User: A tryptophan just beyond a cysteine marks the site I am studying on the peptide methionine sulfoxide reductase MsrA from a Chloroflexota bacterium.

The target is: MNSAINKLATFAAGCFWGAEESYRTLKGVFSTRVGYMGGRINNPTDHDLHHGGFAEVVEVTYDPAQISYEQLLDVFWHSHNPTISNPGGLERSAIFFHDAEQKAAIEKSKGIVQANFQKAIATEIEPATQFHLADEHHQQYLYKHGLATCEVK

The starting minibinder, of 70 residues, is: DPIEEYIAELERRIIRKIRLIIRFMKILAETDDPDEKRAIIRYIIQLIRQLIEIMEELREARRERRRRAR

Folding the sequences together gives this model.
């Protein structure tokens, strides 16, 4: 029933603790998980996750009838400074698209929001690859430490 | 008044950001695991960068308010 509605969106916007909290409580978001994506190692060790070109990401499972991908993109562009270039860095700005529709929406929104920034947007736009789940203590980290969403924004 | 409300919101965001930074400094002091300490330090640095950006925005908003008052 509801499984046919769920879609995935994957964002890298700095430390995944803060990034997850930007999405976790939004109406239409079913769940969030934090982890790593974008590296070149298929079965990474902990060392590889931190040194192998992976980005920290939040994976958002959402109901497109309640919240659009464009609304999730708006959160992305306003949650961090996307003009800071950090190639290969763990805390870099990146969007990992899951289909062509998402890719098109990213390019359109980037073009629109560029006017809000003096410097060129440096966000990397890449196809989604394997998601590597982070340890459980990283999941909902801010919430588990007693921080409300409004306190972190 | 739109400029006054904008300034007030920036001021609230600064206070919230400072409180969050202080909170994470306390978490850091209570954390023993070296890998978690490093992650907390990275997050504090990110929060400080965000705070500096908001402060710059506030400085510019206050300059604009002075220009309008003349």
């Amino acid at each position: 029933m509801n499984s046919a509605i769920n879609k995935l969106a994957t964002f890298a916007a700095g430390c995944f603790w803060g990034a997850e909290e930007s999405y976790r409580t939004l109406k239409g978001v079913f769940s969030t998980r934090v982890g790593y994506m974008g590296g070149r190692i298929n079965n990474p060790t902990d060392h590889d996750l931190h040194h192998g070109g992976f980005a920290e990401v939040v994976e958002v499972t959402y109901d497109p009838a309640q919240i659009s991908y464009e609304q999730l993109l708006d959160v992305f562009w306003h949650s961090h400074n996307p003009t800071i270039s950090n190639p290969g860095g763990l805390e870099r700005s990146a969007i990992f698209f899951h289909d062509a529709e998402q890719k098109a929406a990213i390019e359109k929104s980037k073009g629109i929001v560029q006017a809000n920034f003096q410097k060129a947007i440096a966000t990397e736009i890449e196809p989604a690859t394997q998601f590597h789940l982070a340890d459980e203590h990283h999941q909902q980290y801010l919430y588990k430490h007693g921080l409300a969403t409004c306190e972190v924004k | 008044d739109p400029i006054e409300e904008y300034i007030a919101e920036l001021e609230r965001r600064i206070i919230r950001k400072i409180r969050l930074i202080i909170r994470f400094m306390k978490i850091l002091a209570e954390t023993d695991d070296p890998d978690e300490k490093r992650a907390i330090i990275r997050y504090i640095i990110q929060l400080i960068r965000q705070l500096i950006e908001i402060m710059e925005e506030l400085r510019e908003a206050r300059r604009e308010r002075r220009r309008r008052a003349r």

How do they meet?

Model: Every structure and binding outcome here comes from computation rather than experiment. That tryptophan is the target's Trp17, and the binder surrounds it with Phe24 from its first helix and Ala39, Ile40 and Tyr43 from its second. The first helix also lies along the target's His145, Leu147 and Cys150, while the second makes polar contacts, including salt bridges from Arg42 to the target's Glu56 and Glu91.

User: My colleague expects poorer binding after changing the binder's arginine 16 to valine, leucine 20 to isoleucine and isoleucine 40 to methionine. Is that so?

Model: Yes, predicted binding is far poorer. Originally, Arg16 hydrogen-bonds to the backbone of the target's Cys150, Leu20 rests on its Leu147 and Val152, and Ile40 on its Trp17. The mutant cannot be placed reliably. Valine cannot make that side-chain bond, but any of the changes could be responsible.

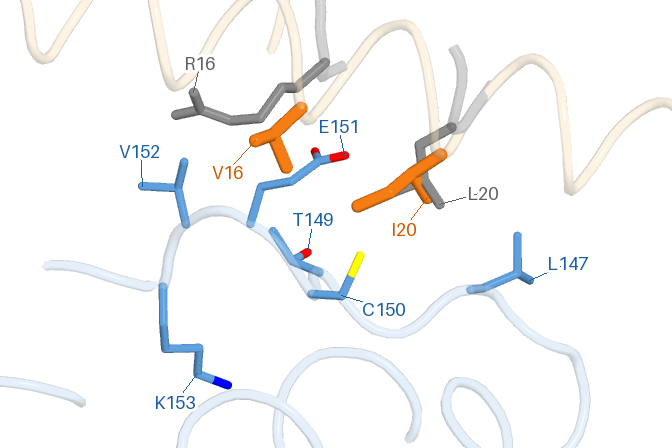
Leucine 20 to isoleucine and arginine 16 to valine are shown near the target's Leu147, Cys150 and Val152, with old side chains gray, new ones orange and target residues blue. Throughout, dashed lines are the polar contacts of just the one model drawn; only those that persist from model to model count as bonds in the text.

User: Is binding lower or higher after phenylalanine 24 to leucine, isoleucine 27 to arginine and glutamate 53 to leucine?

Model: Neither; the prediction is essentially the same, so the starting design stays. Leu24 keeps the target's Leu147 but loses its Trp17, Tyr141 and Leu142, while Arg27 still meets its His145. Hydrogen bonds disappear from position 53 to the target's Asn81 and from the binder's Arg23 to the His145 backbone. The contacts do not explain why this costs so little.

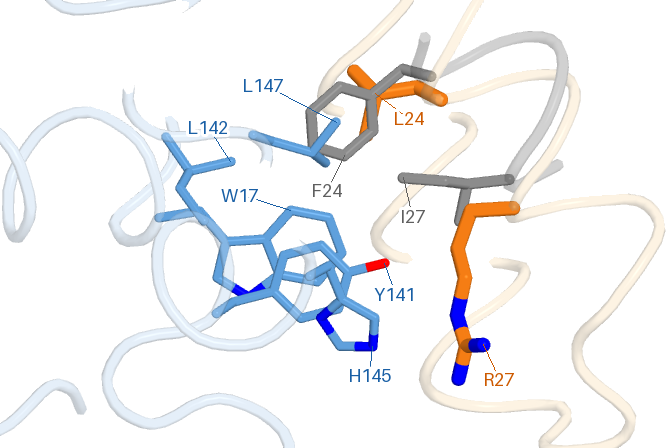
Phenylalanine 24 to leucine and isoleucine 27 to arginine appear beside the target's Trp17, His145 and Leu147.

User: If the binder carried isoleucine 27 to leucine, would binding get stronger?

Model: No, it is predicted to weaken. Leu27 adds the target's Tyr141 to its His145 contact, but the binder's Arg23 loses its hydrogen bond. The previous mutant loses that bond without an overall penalty, so the explanation is uncertain.

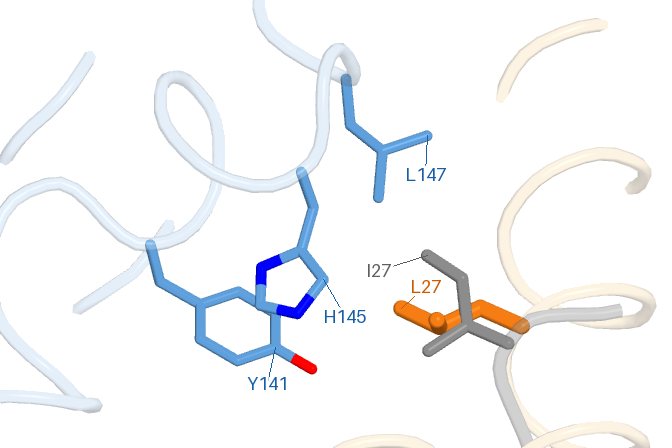
Isoleucine 27 to leucine is shown with the target's Tyr141, His145 and Leu147.

User: Does glutamine 46 to lysine weaken binding, as my colleague thinks?

Model: Yes, the prediction agrees. Gln46, on the second helix, hydrogen-bonds to the backbone of the target's Cys15, which lysine only grazes. The bond from the binder's Glu53 to the target's Asn81 also goes. A long, positive side chain may fit this spot poorly.

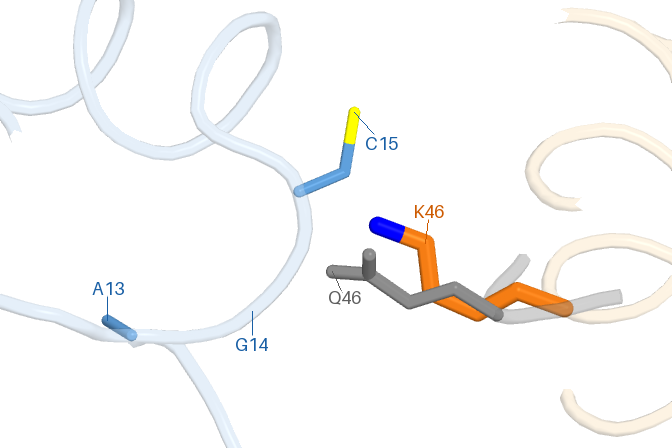
Glutamine 46 to lysine is shown beside the target's Ala13, Gly14 and Cys15.

User: Is binding lower or higher after glutamate 57 to lysine?

Model: Neither; computed binding is comparable, and the change is not kept. This second-helix position has no lasting target contact with either residue, which probably explains why it tolerates a reversed charge.

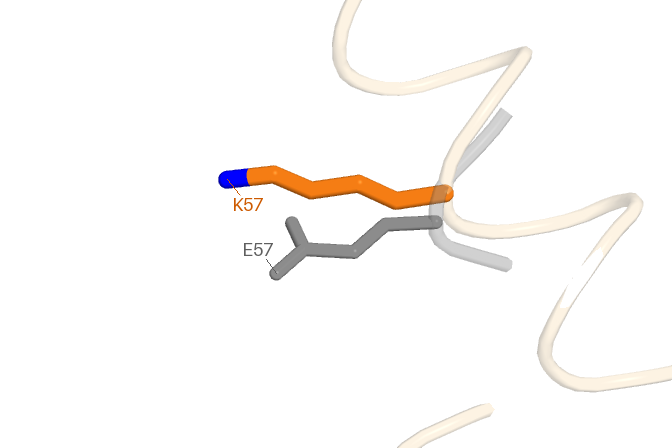
Glutamate 57 to lysine is shown with no target residue near enough to draw.

User: Would arginine 23 to lysine, glutamate 36 to aspartate and alanine 39 to isoleucine strengthen binding?

Model: No, modelled binding weakens. Lys23 lies against the target's Leu147 and Cys150 but lacks the bond to its His145. Asp36 keeps a hydrogen bond to the target's His137 and loses the one to Tyr141, perhaps through shorter reach. Ile39, like alanine, touches the target's Trp17. The effects cannot be separated.

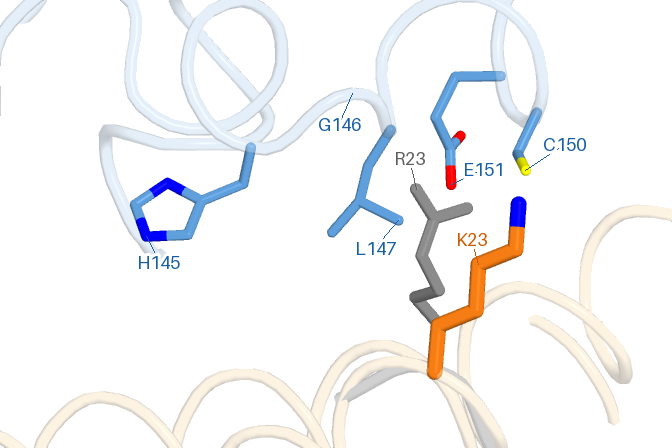
Arginine 23 to lysine appears with the target's His145, Leu147 and Cys150.

User: My colleague suspects poorer binding with tyrosine 43 to glycine, glutamine 50 to glutamate and glutamate 53 to serine. Your opinion?

Model: Predicted binding is far poorer, with no dependable arrangement of the complex. Glycine removes the ring that lies against the target's Cys15, Trp17, Gly18 and Leu142, and may loosen the second helix. Gln50 only brushes the target's Ser79 and Glu53 bonds to its Asn81, but replacing them could also contribute.

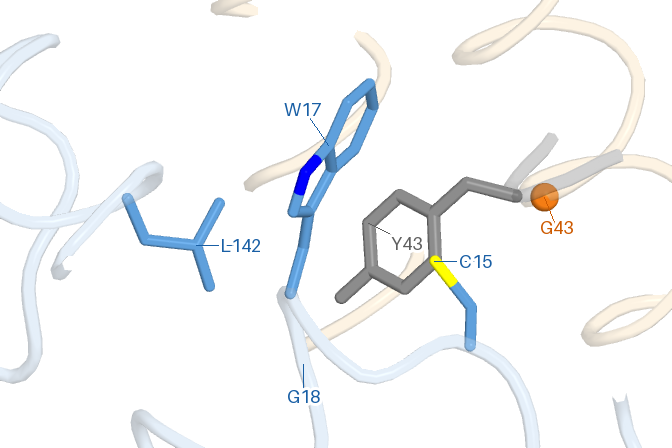
Tyrosine 43 to glycine is shown among the target's Cys15, Trp17, Gly18 and Leu142.

User: Does binding fall or rise with isoleucine 27 to valine, glutamate 36 to glutamine and isoleucine 40 to proline?

Model: It falls steeply in the prediction, and the binder has no clear position. The original residues meet the target's His145, His137, Tyr141 and Trp17. Proline interrupts a helix's backbone hydrogen bonds, making it a plausible cause, though it is not tested alone.

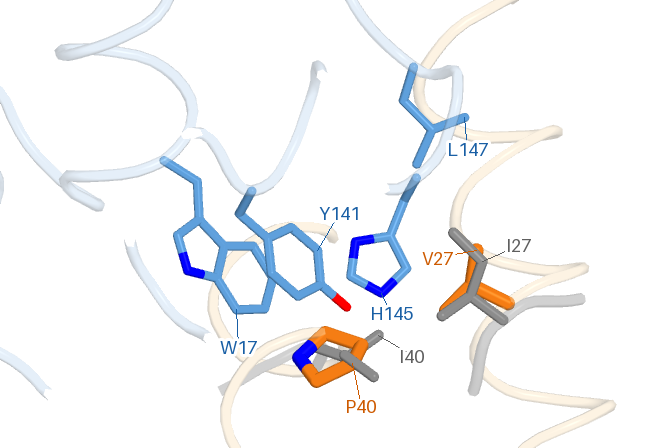
Isoleucine 40 to proline and isoleucine 27 to valine appear near the target's Trp17, Tyr141 and His145.

User: If the binder carried aspartate 1 to serine, alanine 39 to histidine and glutamine 46 to glutamate, would binding get stronger?

Model: Yes, it is predicted to, and this becomes the best design so far. Where alanine meets only the target's Trp17, His39 also reaches its Phe16 and His138. Glu46 keeps the bond to the target's Cys15 backbone and settles against Gly14 and Cys15, despite the like charge of the target's nearby Glu91. Position 1 makes no stable contact either way. Fuller packing may explain the gain, but the credit belongs to the set.

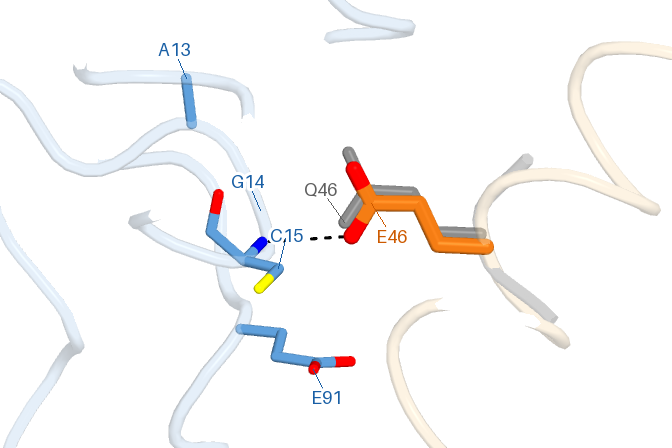
Glutamine 46 to glutamate is shown with the target's Gly14, Cys15 and Glu91.

User: On that design, my colleague expects glutamate 36 to glutamine, arginine 42 to asparagine and tyrosine 43 to leucine to reduce binding. Do they?

Model: Yes, predicted binding drops greatly, leaving no trustworthy model of the complex. Beforehand, Glu36 bonds to the target's His137, Arg42 pairs with its Glu56 and Glu91, and Tyr43 covers its Cys15, Trp17 and Gly18. Losing both the positive charge and the ring may be too much.

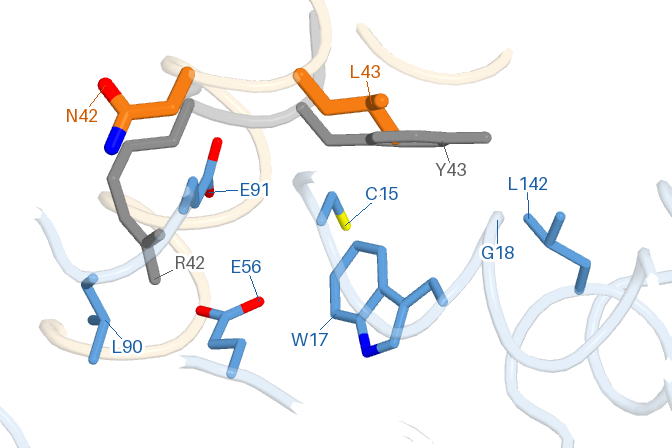
Tyrosine 43 to leucine and arginine 42 to asparagine appear with the target's Trp17, Glu56 and Glu91.

User: Is binding lower or higher after histidine 39 to leucine?

Model: Much lower, as computed. Leucine retains the target's Trp17 and His138 but loses its Phe16. This isolated change suggests that a flat, polar ring suits this aromatic corner better than a branched hydrocarbon.

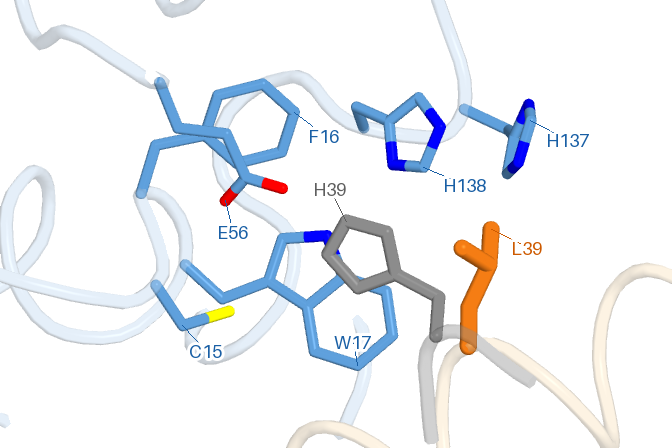
Histidine 39 to leucine is shown beside the target's Phe16, Trp17 and His138.

User: Would lysine 17 to methionine, leucine 20 to serine and isoleucine 40 to glutamine strengthen binding?

Model: No, it is expected to weaken greatly. The binder's Met17 reaches the target's Val152, where lysine only skims Glu151, and Gln40 keeps the target's Trp17 while bonding to its Tyr141. However, Ser20 loses the target's Leu147, and the binder's Glu46 loses its backbone partner, Cys15. The new contacts apparently cannot repay making two hydrophobic positions polar.

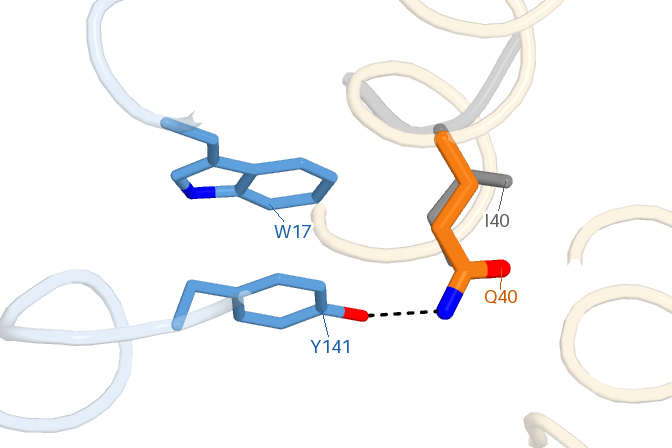
Isoleucine 40 to glutamine appears beside the target's Trp17 and Tyr141.

User: Is my colleague correct that isoleucine 40 to phenylalanine gives poorer binding?

Model: Yes, far poorer by prediction. Ile40 sits against the target's Trp17, whereas the mutant finds no convincing placement. Both residues are hydrophobic, so the ring is probably too bulky or poorly shaped for this space.

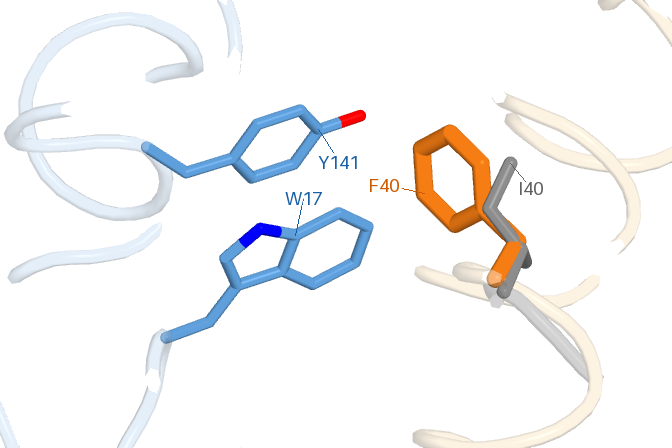
Isoleucine 40 to phenylalanine is shown with the target's Trp17 and Tyr141.

User: Is binding lower or higher after arginine 42 to asparagine, tyrosine 43 to tryptophan and leucine 47 to lysine?

Model: Predicted binding is much lower, and the new contacts are unresolved. Asparagine cannot replace the salt bridges to the target's Glu56 and Glu91, and tryptophan may crowd tyrosine's place by its Trp17. Leu47 has no persistent target contact, though lysine there might disturb the binder's fold.

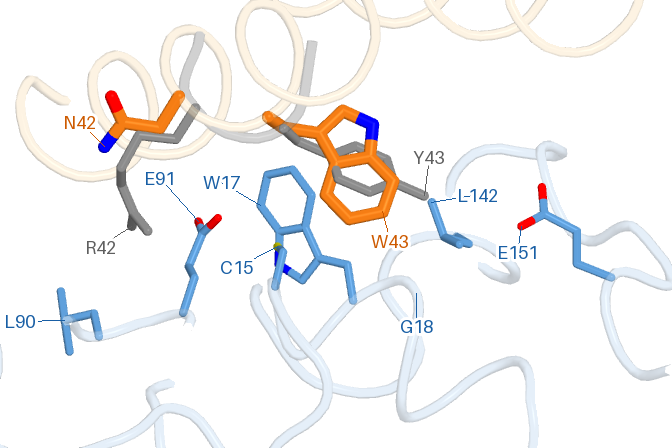
Tyrosine 43 to tryptophan and arginine 42 to asparagine appear near the target's Cys15, Trp17 and Glu91.

User: If the binder carried phenylalanine 24 to methionine, would binding get stronger?

Model: Yes, modelled binding strengthens, and Met24 joins the best design so far. It keeps the target's Trp17 and Tyr141 while giving up Leu142 and Leu147. Meanwhile, the binder's Leu20 gains the target's Cys150, and the binder's Glu36 gains Trp17. A flexible side chain may let its neighbours settle closer.

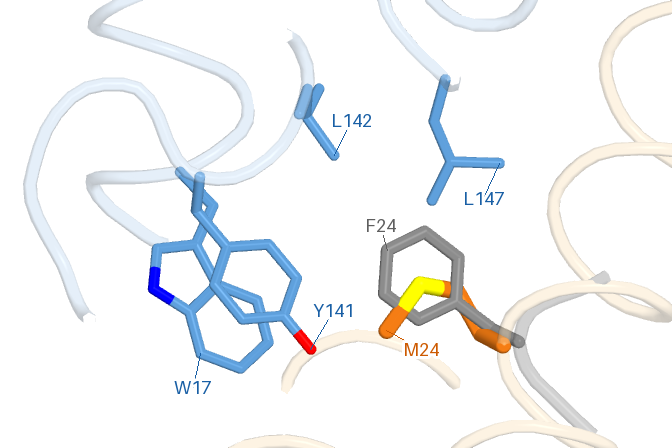
Phenylalanine 24 to methionine is shown among the target's Trp17, Tyr141, Leu142 and Leu147.

User: My colleague thinks leucine 20 to alanine, arginine 23 to asparagine and isoleucine 40 to lysine would weaken that design. Do you agree?

Model: Yes, the predicted loss is large. Leu20 rests on the target's Leu147 and Cys150, whereas alanine scarcely reaches Cys150. Asn23 and Lys40 keep the target's Leu147 and Trp17 respectively, but the binder's Met24 and Glu36 leave Trp17, and Glu36 loses its bond to the target's His137. Thinner packing and a charge beside the tryptophan could both contribute.

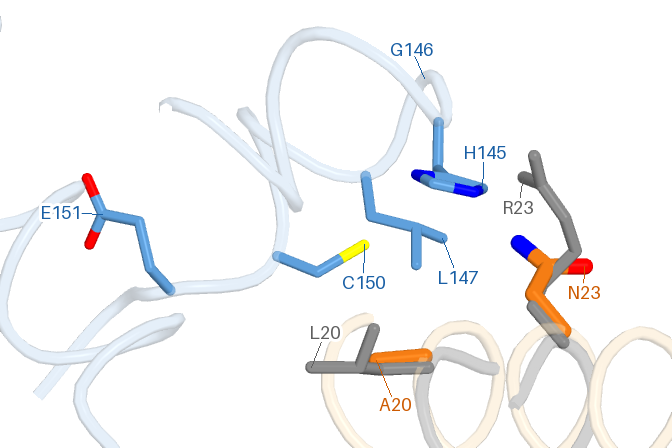
Arginine 23 to asparagine and leucine 20 to alanine appear with the target's Leu147 and Cys150.

User: Does binding fall or rise after arginine 19 to lysine, arginine 23 to glycine and isoleucine 27 to leucine?

Model: It rises in the prediction, and all three changes are kept. Lys19 newly brushes the target's Cys150, Gly23 gives up most contact with its Leu147, and Leu27 spans its Tyr141 as well as His145. Leu27 makes the same contacts when it fares worse alone in the starting design, so its value may depend on its neighbours, or the other changes may outweigh it. The contacts do not settle this.

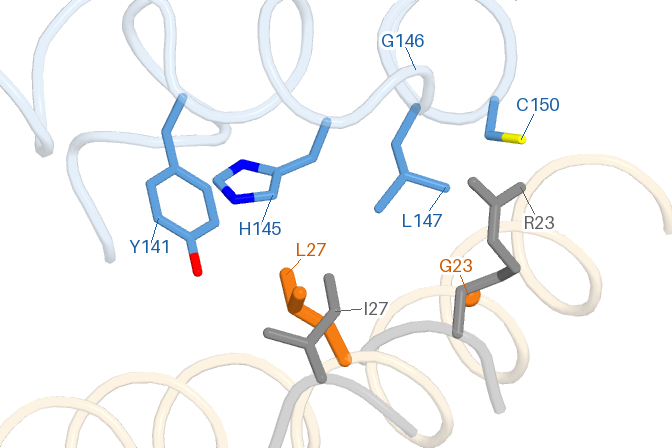
Isoleucine 27 to leucine and arginine 23 to glycine are shown by the target's Tyr141, His145 and Leu147.

User: Would arginine 16 to aspartate, arginine 42 to histidine and tyrosine 43 to isoleucine strengthen binding?

Model: No, computed binding weakens sharply, with no credible bound arrangement. The changes replace Arg16 against the target's Cys150, Arg42 between its Glu56 and Glu91, and Tyr43 beside its Trp17. Histidine is shorter than arginine and mostly neutral, and isoleucine lacks a flat face, so several losses probably combine.

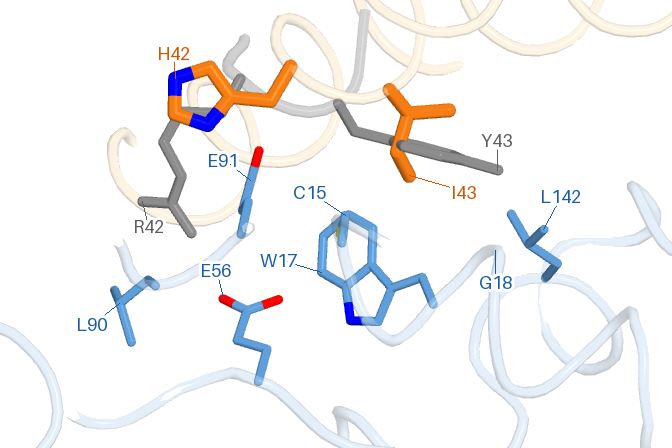
Tyrosine 43 to isoleucine and arginine 42 to histidine appear with the target's Trp17, Glu56 and Glu91.

User: Which design is best overall?

Model: The one carrying Ser1, Lys19, Gly23, Met24, Leu27, His39 and Glu46. Its predicted binding is far better than the starting design's, and its interface is modelled with confidence.

Its sequence is: SPIEEYIAELERRIIRKIKLIIGMMKLLAETDDPDEKRHIIRYIIELIRQLIEIMEELREARRERRRRAR

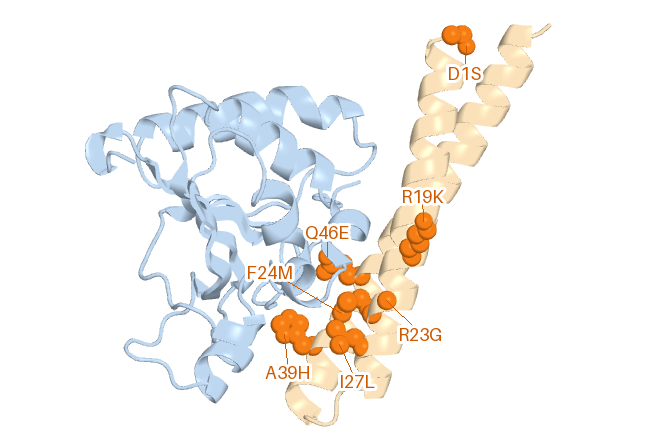
The final complex shows the target in pale blue and the binder in pale orange, with side chains that differ from the start as orange spheres.

User: What does this target want from a binder?

Model: The predictions favor a close fit around the target's Trp17. Single changes support flexible methionine at binder position 24, isoleucine over a bulky ring at 40, and histidine at 39, which in the final model also hydrogen-bonds to the target's Glu56. Position 46 suits glutamate or glutamine, bonding to the target's Cys15 backbone.

With evidence only from combined changes, they also favor keeping the binder's Tyr43 against Trp17, positive Arg42 by the target's Glu56 and Glu91, Glu36 within reach of its Tyr141, and hydrophobic Leu20 on its Leu147. Position 27 needs judging alongside its neighbours.

They disfavor leucine at 39, phenylalanine at 40 and lysine at 46. Less certainly, they argue against small residues at 20, proline or polar residues at 40, and replacing Arg42 or Tyr43.